Substitutions in an antibody Fv modelled against a bacterial ParB/Sulfiredoxin domain-containing protein

The starting design is an antibody Fv that sits across helices and neighbouring loops of a bacterial ParB/Sulfiredoxin domain-containing protein. All structures and binding outcomes described here are computational predictions, and none is measured.

Target sequence, possibly one domain of the protein: MPVIDLAWHLDLPFWANGGKPFKVRPSAVAADRSRYPAQWERTMAADLRFALHARTRSTGQVVILDGIHRLLKASILGWPTVNVRLLTEADLDDIAIAAPR

Starting design: VH: QVQLQETGGGLVQPGGSMKISCVTSGFSFTLFNSSWVRQSPGKGLEWVAEIKTKSEDYTTYYAPSVKGRFTVSRDDSQNMVYLQMNNLRAEDTGIYYCAQNFDLRYFMEYWGQGTTVTVSS VL: DIVLTQTPLTLPVSPGQRATISCRASQSLLDGGLNDLNWYQQKPGQPPKLLVHAGTLLASGVPARFSGSGSGTDFTLTIHPVEPEDFATYYCQQYSKGLWTFGGGTKLEIK

Predicted structure:
Amino acid sequence: MPVIDLAWHLDLPFWANGGKPFKVRPSAVAADRSRYPAQWERTMAADLRFALHARTRSTGQVVILDGIHRLLKASILGWPTVNVRLLTEADLDDIAIAAPR
Amino acid sequence: QVQLQETGGGLVQPGGSMKISCVTSGFSFTLFNSSWVRQSPGKGLEWVAEIKTKSEDYTTYYAPSVKGRFTVSRDDSQNMVYLQMNNLRAEDTGIYYCAQNFDLRYFMEYWGQGTTVTVSS
Amino acid sequence: DIVLTQTPLTLPVSPGQRATISCRASQSLLDGGLNDLNWYQQKPGQPPKLLVHAGTLLASGVPARFSGSGSGTDFTLTIHPVEPEDFATYYCQQYSKGLWTFGGGTKLEIK
Repeated sequence: MPVIDLAWHLDLPFWANGGKPFKVRPSAVAADRSRYPAQWERTMAADLRFALHARTRSTGQVVILDGIHRLLKASILGWPTVNVRLLTEADLDDIAIAAPR
Repeated sequence: QVQLQETGGGLVQPGGSMKISCVTSGFSFTLFNSSWVRQSPGKGLEWVAEIKTKSEDYTTYYAPSVKGRFTVSRDDSQNMVYLQMNNLRAEDTGIYYCAQNFDLRYFMEYWGQGTTVTVSS
Repeated sequence: DIVLTQTPLTLPVSPGQRATISCRASQSLLDGGLNDLNWYQQKPGQPPKLLVHAGTLLASGVPARFSGSGSGTDFTLTIHPVEPEDFATYYCQQYSKGLWTFGGGTKLEIK
């Protein structure tokens, strides 16, 4: 799947700052790597052999559920595409059941 | 297919002004930072100005040689980037390229064909 | 201000030979384990074309005879074997905190 079609996720404030969730955009980490060393290290350690997990909205839009560090790394490395696994409703039910509360 | 075309170049006297434009198509322009890069005869490439995406508040950067004289701007609804050049000097003469880098990639991926600006009395 | 110095200014080679082009940065370009150093090819009357980014990563569609090497301040573009279509001018480029800088260029000429 083209990285450019998924890149809008990298401008959303998914990552925590100072213990507060949803404060840091992945794009901001790439722009100032020394300011966000932990997120940068996780990005560079991400394993691009593993597909990103996503679901499709009723509109057809693909939404990433897991693999934002992998997406950021692939973008920085200039990859044109990434592997994406679309999760079924059964897959999503299994994740919701298994997730810690 | 990716297309970029610069327009608006020509002859201008020293101290004059000129606005050049770049029209883009075939890619998600709103996700790309836009730069102007110039090339004078017998000299190399020189980066001139950059305007960031909306997510970075359209922040602008300028080379020291043009700061205060040039203004870069963009219109995301029309897929266009502009360069307003004021107080032009002979050293501003050259071919002006529109170059695009994807917001998270630090290389210029798409380039236009260039428009020539000649500053001469 | 980062200065990129390319050597040589002109490199005469014959087809089939190895061409080696150097780019030296006035400061280290290593940031978070990556070098923000690119190589471009430009033929007369054409815009530049990306060959290599991050010092060593070959751009999509670029022939394997092109390779980038080096880290920190010293970088090399290697062409082996040189083909007739490779006679062009080559530029290194860096990015740092909103500023782009090009090297002065190296013209690869037929010997």

Residues are numbered sequentially along each chain, not by an antibody scheme. The prefixes H: and L: mark the binder's heavy and light chains, and unprefixed residues belong to the target.

In the starting model, H:Phe32 of CDR-H1 rests on Ile4, and CDR-H3 supplies the remaining heavy-chain contacts. H:Phe102 covers Ile4 and Ala7, H:Asp103 lies near Asp11, and H:Leu104 meets Leu10 and Ser27. H:Arg105 hydrogen-bonds to the backbone of Ser75 and Trp79, H:Tyr106 does so to the backbone of Ala30, and both H:Arg105 and H:Phe107 touch Gly78.

In CDR-L1, L:Asp31 and L:Asp36 form salt bridges with Arg33, the backbone of L:Gly32 hydrogen-bonds to Trp40, and L:Leu34 lies against Trp40 and Met44. The framework residue L:His53 contacts Leu77. Each variant is made from, and compared with, the current lead, which is initially the starting design.

1. For H:p.Ser28Arg, the predicted call is no appreciable difference. The CDR-H1 serine only grazes Ile4, whereas the longer arginine lies along Ile4 and Asp5, hydrogen-bonds to the Ile4 backbone and forms a salt bridge with Asp5. These contacts look favorable and do not explain the flat result. One possibility is that they only repay the cost of ordering and desolvating a flexible, charged side chain. The mutation is not retained.

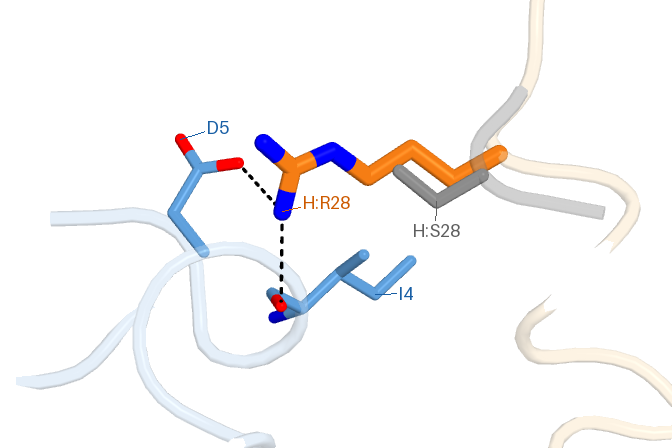
H:p.Ser28Arg beside Ile4 and Asp5, with the old side chain in gray, the new one in orange and target residues in blue. Dashes in these pictures mark polar contacts in a single prediction; the text follows the consensus of the predictions, so the two can differ.

2. When introduced into this binder, H:p.Phe102Pro is predicted to impair binding. In the current lead, this CDR-H3 phenylalanine covers the nonpolar helical surface of Ile4 and Ala7. The variant cannot be placed reliably on the target, so its contacts are unknown. Proline offers much less hydrophobic surface and also constrains the backbone, and either property could account for the decline. H:Phe102 stays.

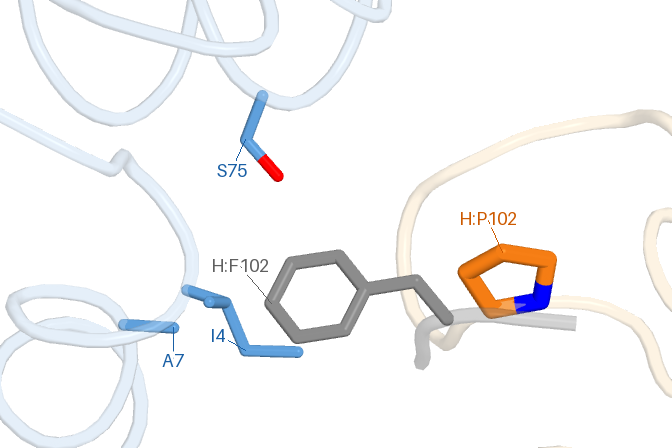
H:p.Phe102Pro, shown with Ile4, Ala7 and Ser75.

3. Swapped into the current lead, L:p.Leu34Phe weakens predicted binding. The CDR-L1 leucine sits against Trp40 and Met44, and its replacement leaves the model uncertain of how the Fv docks. Both side chains are hydrophobic, so the difference probably lies in shape: a broad, rigid ring may not fit where a branched aliphatic group does. The leucine is kept.

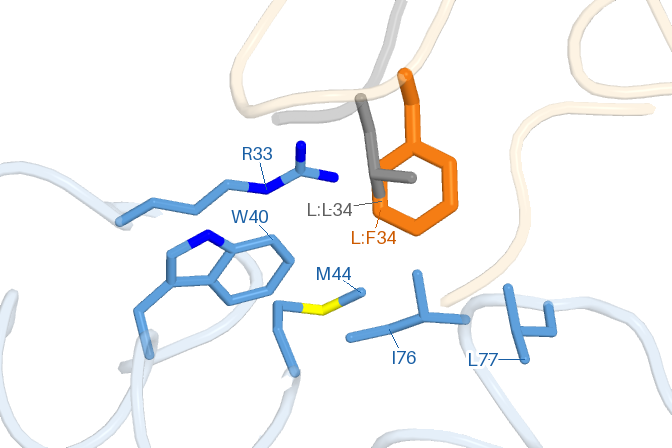
L:p.Leu34Phe among Arg33, Trp40, Met44, Ile76 and Leu77.

4. Against the target, the variant combining H:p.Leu104Ile and L:p.Asp36Arg is predicted to perform worse than the current lead. H:Leu104 originally contacts Leu10 and Ser27, and L:Asp36 pairs with Arg33. No dependable pose emerges for the variant. Isoleucine moves the side-chain branch closer to the CDR-H3 backbone, while arginine puts a positive charge where a negative one faced Arg33. The charge reversal is a plausible cause, but the effects cannot be separated, and neither mutation is adopted.

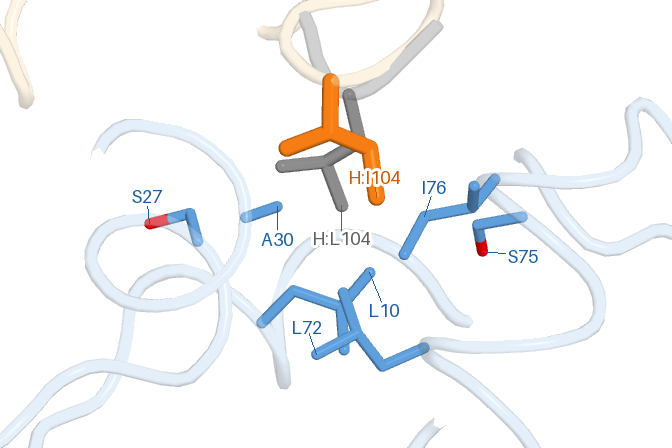
H:p.Leu104Ile, with surrounding residues including Leu10, Ser27, Ala30 and Ser75.

5. The model predicts impaired binding for L:p.Asp31Asn. This CDR-L1 aspartate engages Arg33 through both a salt bridge and a backbone hydrogen bond. Asparagine is nearly the same size but neutral, and the variant has no well-defined placement. Because so little else changes, the result suggests that negative charge near Arg33 helps to position the light chain. The current lead is unchanged.

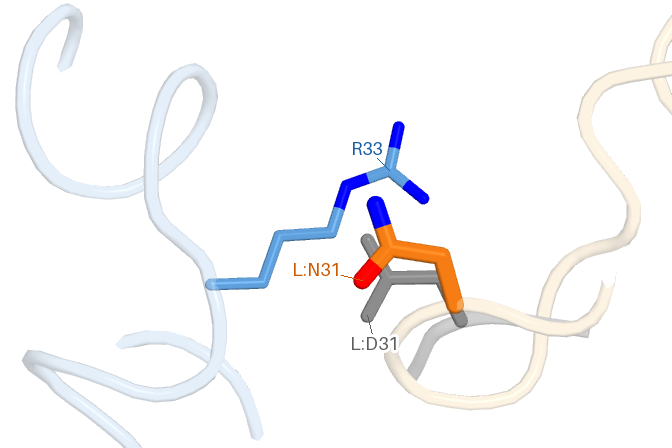
L:p.Asp31Asn next to Arg33.

6. For H:p.Glu56Asp together with H:p.Arg105Trp, the predicted call is worse. H:Glu56, in CDR-H2, has no persistent contact with the target. H:Arg105 rests on Gly78 and hydrogen-bonds to the backbone of Ser75 and Trp79, where a helix gives way to a loop. Tryptophan lacks the flexibility and the multiple donors that suit arginine to exposed backbone carbonyls. This is the likelier source of the decline, although the variant's pose is unresolved and neither mutation is tested alone. Both are discarded.

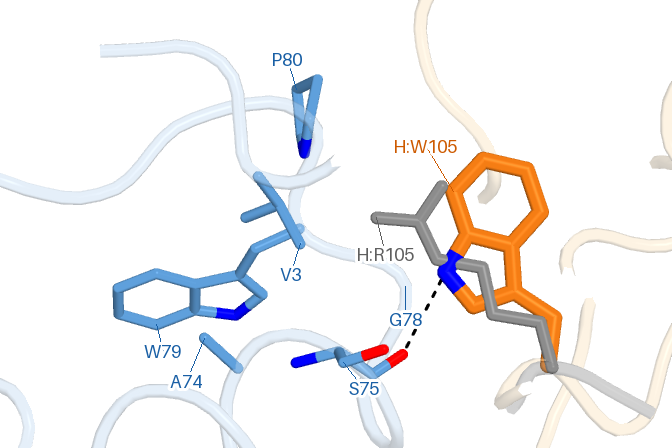
H:p.Arg105Trp, with nearby residues including Ser75, Gly78, Trp79 and Pro80.

7. Introducing L:p.Asp31Leu is predicted to reduce binding. Leucine cannot reproduce the aspartate's salt bridge with Arg33, and the model again fails to settle on a docked arrangement. A polar and a nonpolar neutral replacement thus both fall short, which supports the inference that the carboxylate is the useful feature. L:Asp31 is retained.

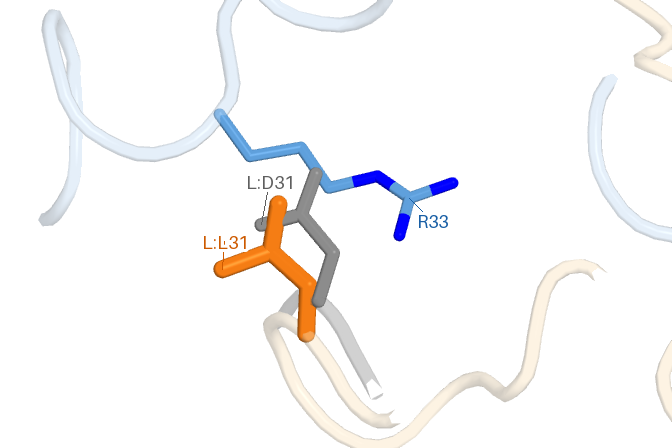
L:p.Asp31Leu next to Arg33.

8. Swapped into the current lead as a pair, H:p.Asp103Tyr and L:p.Gly32Asp lower predicted binding. Beforehand, H:Asp103 lies close to the like-charged Asp11, and L:Gly32 makes a backbone hydrogen bond to Trp40. Tyrosine removes the acidic group from CDR-H3 but adds considerable bulk, while aspartate adds charge to CDR-L1 and narrows the conformations open to it. With no trustworthy pose, the decline cannot be assigned to either site, and the pair is dropped.

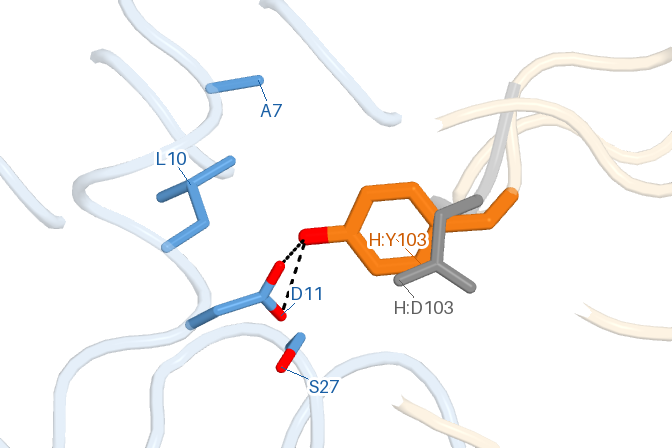
H:p.Asp103Tyr, shown with Ala7, Leu10, Asp11 and Ser27.

9. Against the target, the H:p.Asp103Lys variant is predicted to perform better than the current lead. The original aspartate places its negative charge near Asp11, whereas lysine forms a salt bridge with that residue. Turning a likely repulsion into an attraction offers a direct explanation. Elsewhere, L:Leu34 gains contact with Arg33, hinting at a small adjustment across the interface. This variant becomes the current lead.

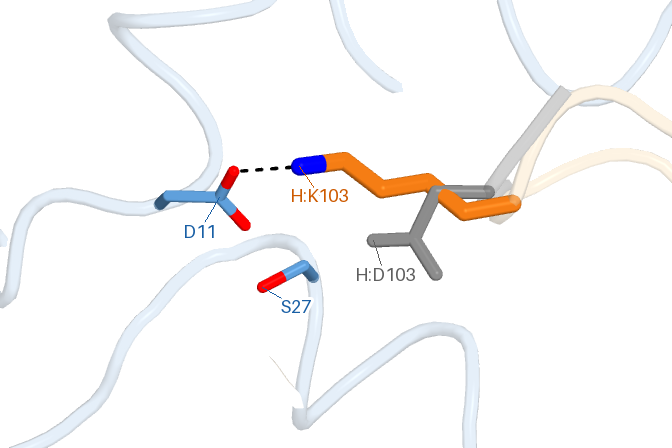
H:p.Asp103Lys beside Asp11 and Ser27.

10. The model predicts severely impaired binding for L:p.Leu34Pro. The leucine now touches Arg33 as well as Trp40 and Met44, and the proline variant yields no credible docking. Proline has little reach, lacks a backbone NH and may distort CDR-L1. Taken with the phenylalanine result, this suggests that the site needs a particular size and shape in addition to nonpolar character. The mutation is not carried forward.

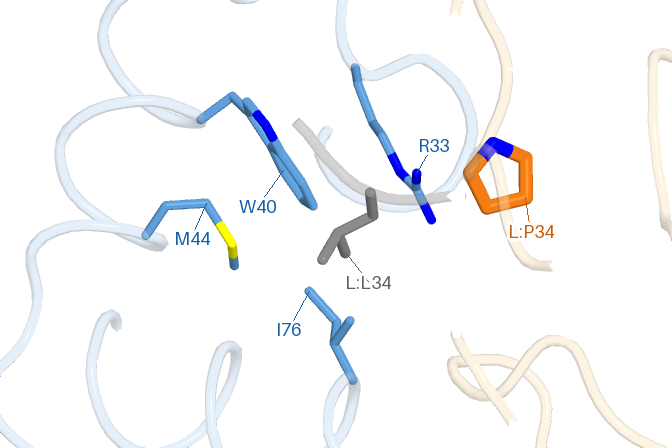
L:p.Leu34Pro, laid onto the earlier design's pose, with Arg33, Trp40, Met44 and Ile76.

11. For H:p.Lys103Val, the predicted call is worse. The salt bridge to Asp11 disappears, and the short, neutral valine makes no sustained contact with the target. L:Leu34 also loses its contact with Arg33, although L:Asp31 gains a salt bridge there. Since valine carries no charge to repel Asp11, the advantage of lysine appears to involve a positive attraction rather than only the removal of an acid. H:Lys103 stays.

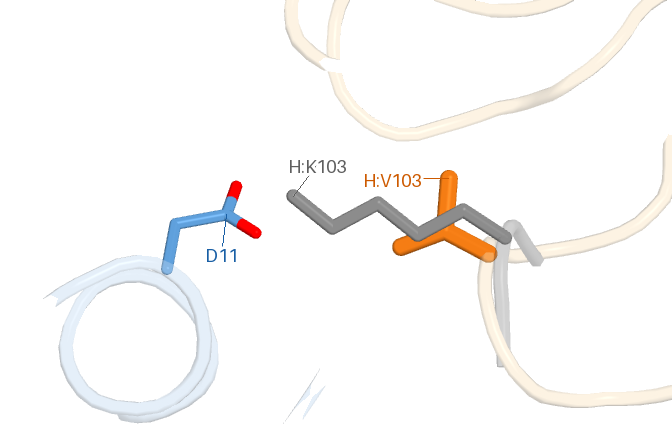
H:p.Lys103Val opposite Asp11.

12. When introduced into the current lead, L:p.Leu57Val is predicted to impair binding. This CDR-L2 leucine only brushes Leu77, and the shorter valine no longer reaches the target consistently. A new backbone hydrogen bond from H:Ser55 to Arg25 does not offset the change. Even a marginal hydrophobic contact may therefore be useful, though so light a touch explains the result only in part. The leucine is kept.

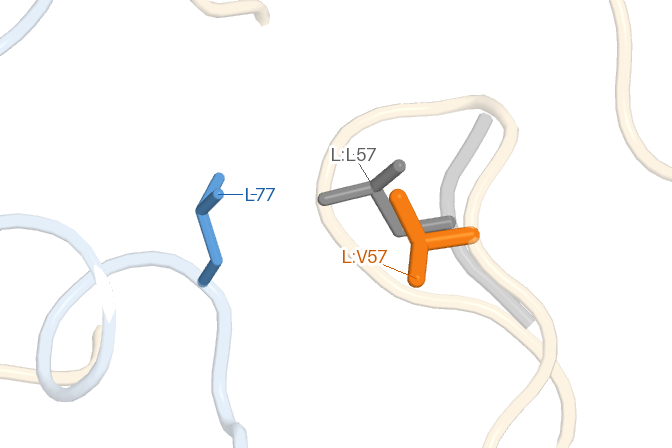
L:p.Leu57Val near Leu77.

13. Swapped in together, L:p.Asp31Leu and L:p.Asp36Gln diminish predicted binding. In the current lead, L:Asp31 lies against Arg33 and makes a backbone hydrogen bond to it, while L:Asp36 supplies the salt bridge. Leucine preserves the hydrogen bond, which needs no particular side chain, but loses the packing. Glutamine has no stable target contact, and L:Leu34 also disengages from Arg33. Removing both carboxylates probably leaves the arginine poorly held, although the share due to each mutation is unknown. Neither is retained.

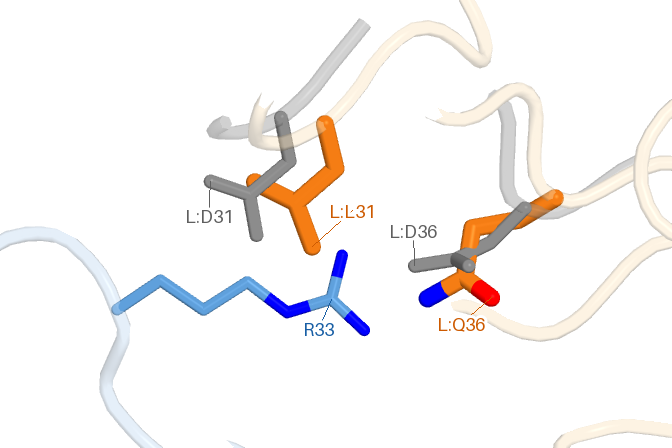
L:p.Asp31Leu and L:p.Asp36Gln around Arg33.

14. Against the target, the H:p.Leu104Phe variant is predicted to perform on par with the current lead. Phenylalanine keeps the leucine's contacts with Leu10 and Ser27 and extends to Ala30 and Ser75. The site evidently accommodates a larger side chain in the model, yet the added contact brings no clear benefit. Filling this space may simply contribute little. The current lead keeps its leucine.

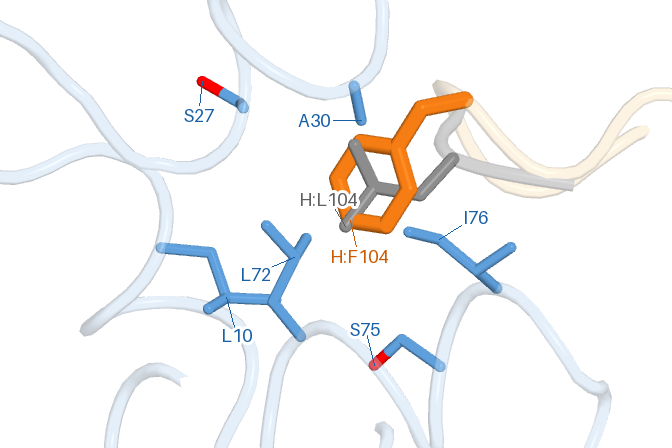
H:p.Leu104Phe, with surrounding residues including Leu10, Ser27, Ala30 and Ser75.

15. The model predicts greatly improved binding for H:p.Tyr106Arg. The CDR-H3 tyrosine hydrogen-bonds to the backbone of Ala30. Arginine keeps that interaction, extends it to the backbone of Ala31 and lies against Arg33. Ala30 and Ala31 end a helix, where free carbonyls suit a positively charged donor, and this probably underlies the gain. The new side chain also approaches the like charge of Arg33, a cost that the nearby CDR-L1 aspartates may soften. This variant becomes the current lead.

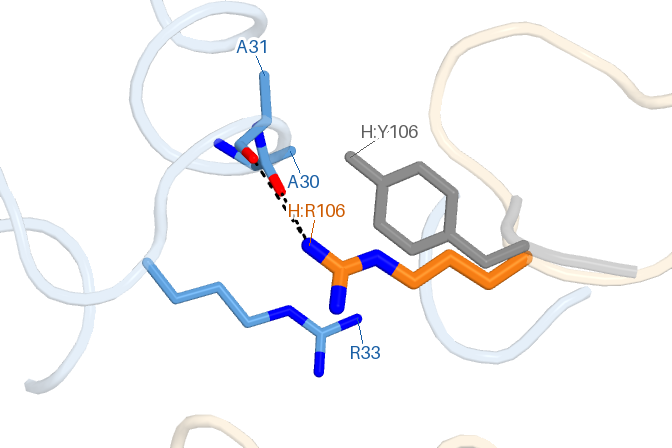
H:p.Tyr106Arg beside Ala30, Ala31 and Arg33.

16. For H:p.Leu104Pro together with L:p.Gly32Lys, the predicted call is better. Proline gives up the leucine's contacts with Leu10 and Ser27 and touches Ser75 instead. Lysine preserves the glycine's backbone hydrogen bond to Trp40 and adds packing against Arg33 and Trp40. Elsewhere, H:Leu31 meets Ala7, H:Ser55 hydrogen-bonds to Asp11 and touches Arg25, and H:Phe107 leaves Gly78. Proline may reshape CDR-H3 and reseat the heavy chain, while the lysine's long aliphatic stem may complement the tryptophan ring. Neither can be credited individually, and both pass into the current lead.

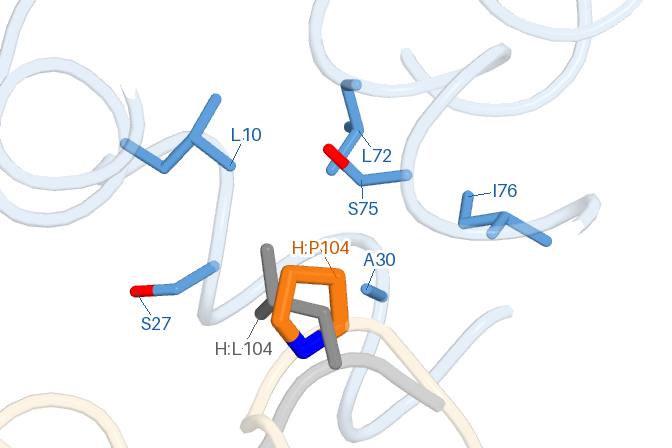
H:p.Leu104Pro, with surrounding residues including Leu10, Ser27, Ala30 and Ser75.

17. When introduced together, H:p.Phe102Glu and H:p.Arg106Asn are predicted to impair binding severely. H:Phe102 covers Val3, Ile4 and Ala7, whereas glutamate only skims the latter two and brings charge to a nonpolar patch. Asparagine loses the arginine's hydrogen bonds to Ala30 and Ala31 and makes only glancing contact with Arg33. New contacts of H:Pro104 with Ala30 and Ile76, and a salt bridge from L:Asp31 to Arg33, do not compensate. Both losses plausibly contribute, in unknown proportion, and the pair is discarded.

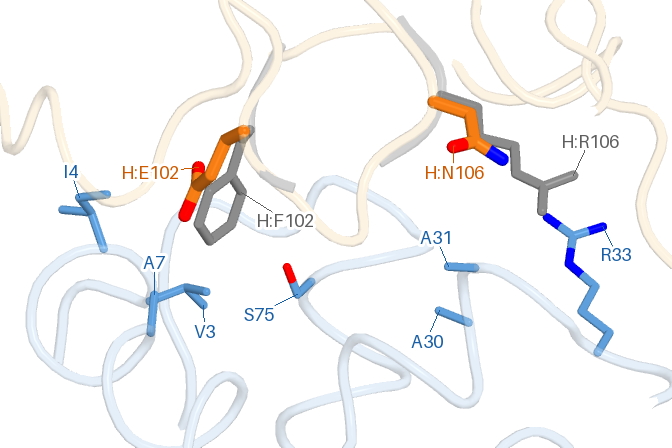
H:p.Phe102Glu and H:p.Arg106Asn, with residues including Val3, Ile4, Ala7, Ala30, Ala31 and Arg33.

The best design overall is variant 16, which carries H:p.Asp103Lys, H:p.Leu104Pro, H:p.Tyr106Arg and L:p.Gly32Lys. It is predicted to bind far better than the starting design, and its interface is modelled with confidence.

Final design: VH: QVQLQETGGGLVQPGGSMKISCVTSGFSFTLFNSSWVRQSPGKGLEWVAEIKTKSEDYTTYYAPSVKGRFTVSRDDSQNMVYLQMNNLRAEDTGIYYCAQNFKPRRFMEYWGQGTTVTVSS VL: DIVLTQTPLTLPVSPGQRATISCRASQSLLDKGLNDLNWYQQKPGQPPKLLVHAGTLLASGVPARFSGSGSGTDFTLTIHPVEPEDFATYYCQQYSKGLWTFGGGTKLEIK

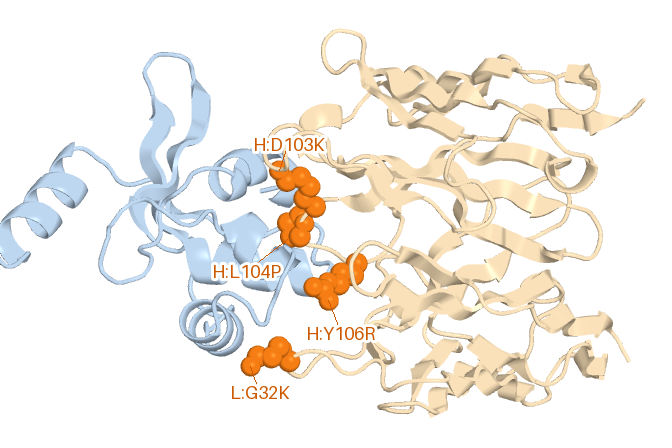
The whole final complex, with the target in pale blue, the binder in pale orange and side chains that differ from the start as orange spheres.

Against this target, the predictions favor a CDR-H3 with long, basic side chains. The clearest support is for H:Lys103 opposite Asp11 and H:Arg106 at the backbone of Ala30 and Ala31. Keeping H:Arg105 at the backbone of Ser75 and Trp79 is also favored, though on the evidence of a double mutant. Around Arg33, the preference is for acidic partners at L:Asp31 and L:Asp36, with the former tested more directly.

The nonpolar surfaces favor well-matched hydrophobic residues: H:Phe102 over Val3, Ile4 and Ala7, L:Leu34 against Trp40 and Met44, and L:Leu57 reaching Leu77. H:Pro104 and L:Lys32 are favored as a pair. The predictions argue against placing an acid opposite Asp11, removing the carboxylates near Arg33, shortening the side chains that reach Asp11 or Leu77, and substituting proline for H:Phe102 or either proline or phenylalanine for L:Leu34. Extra contact alone, as with H:Arg28 or H:Phe104, brings no clear predicted gain.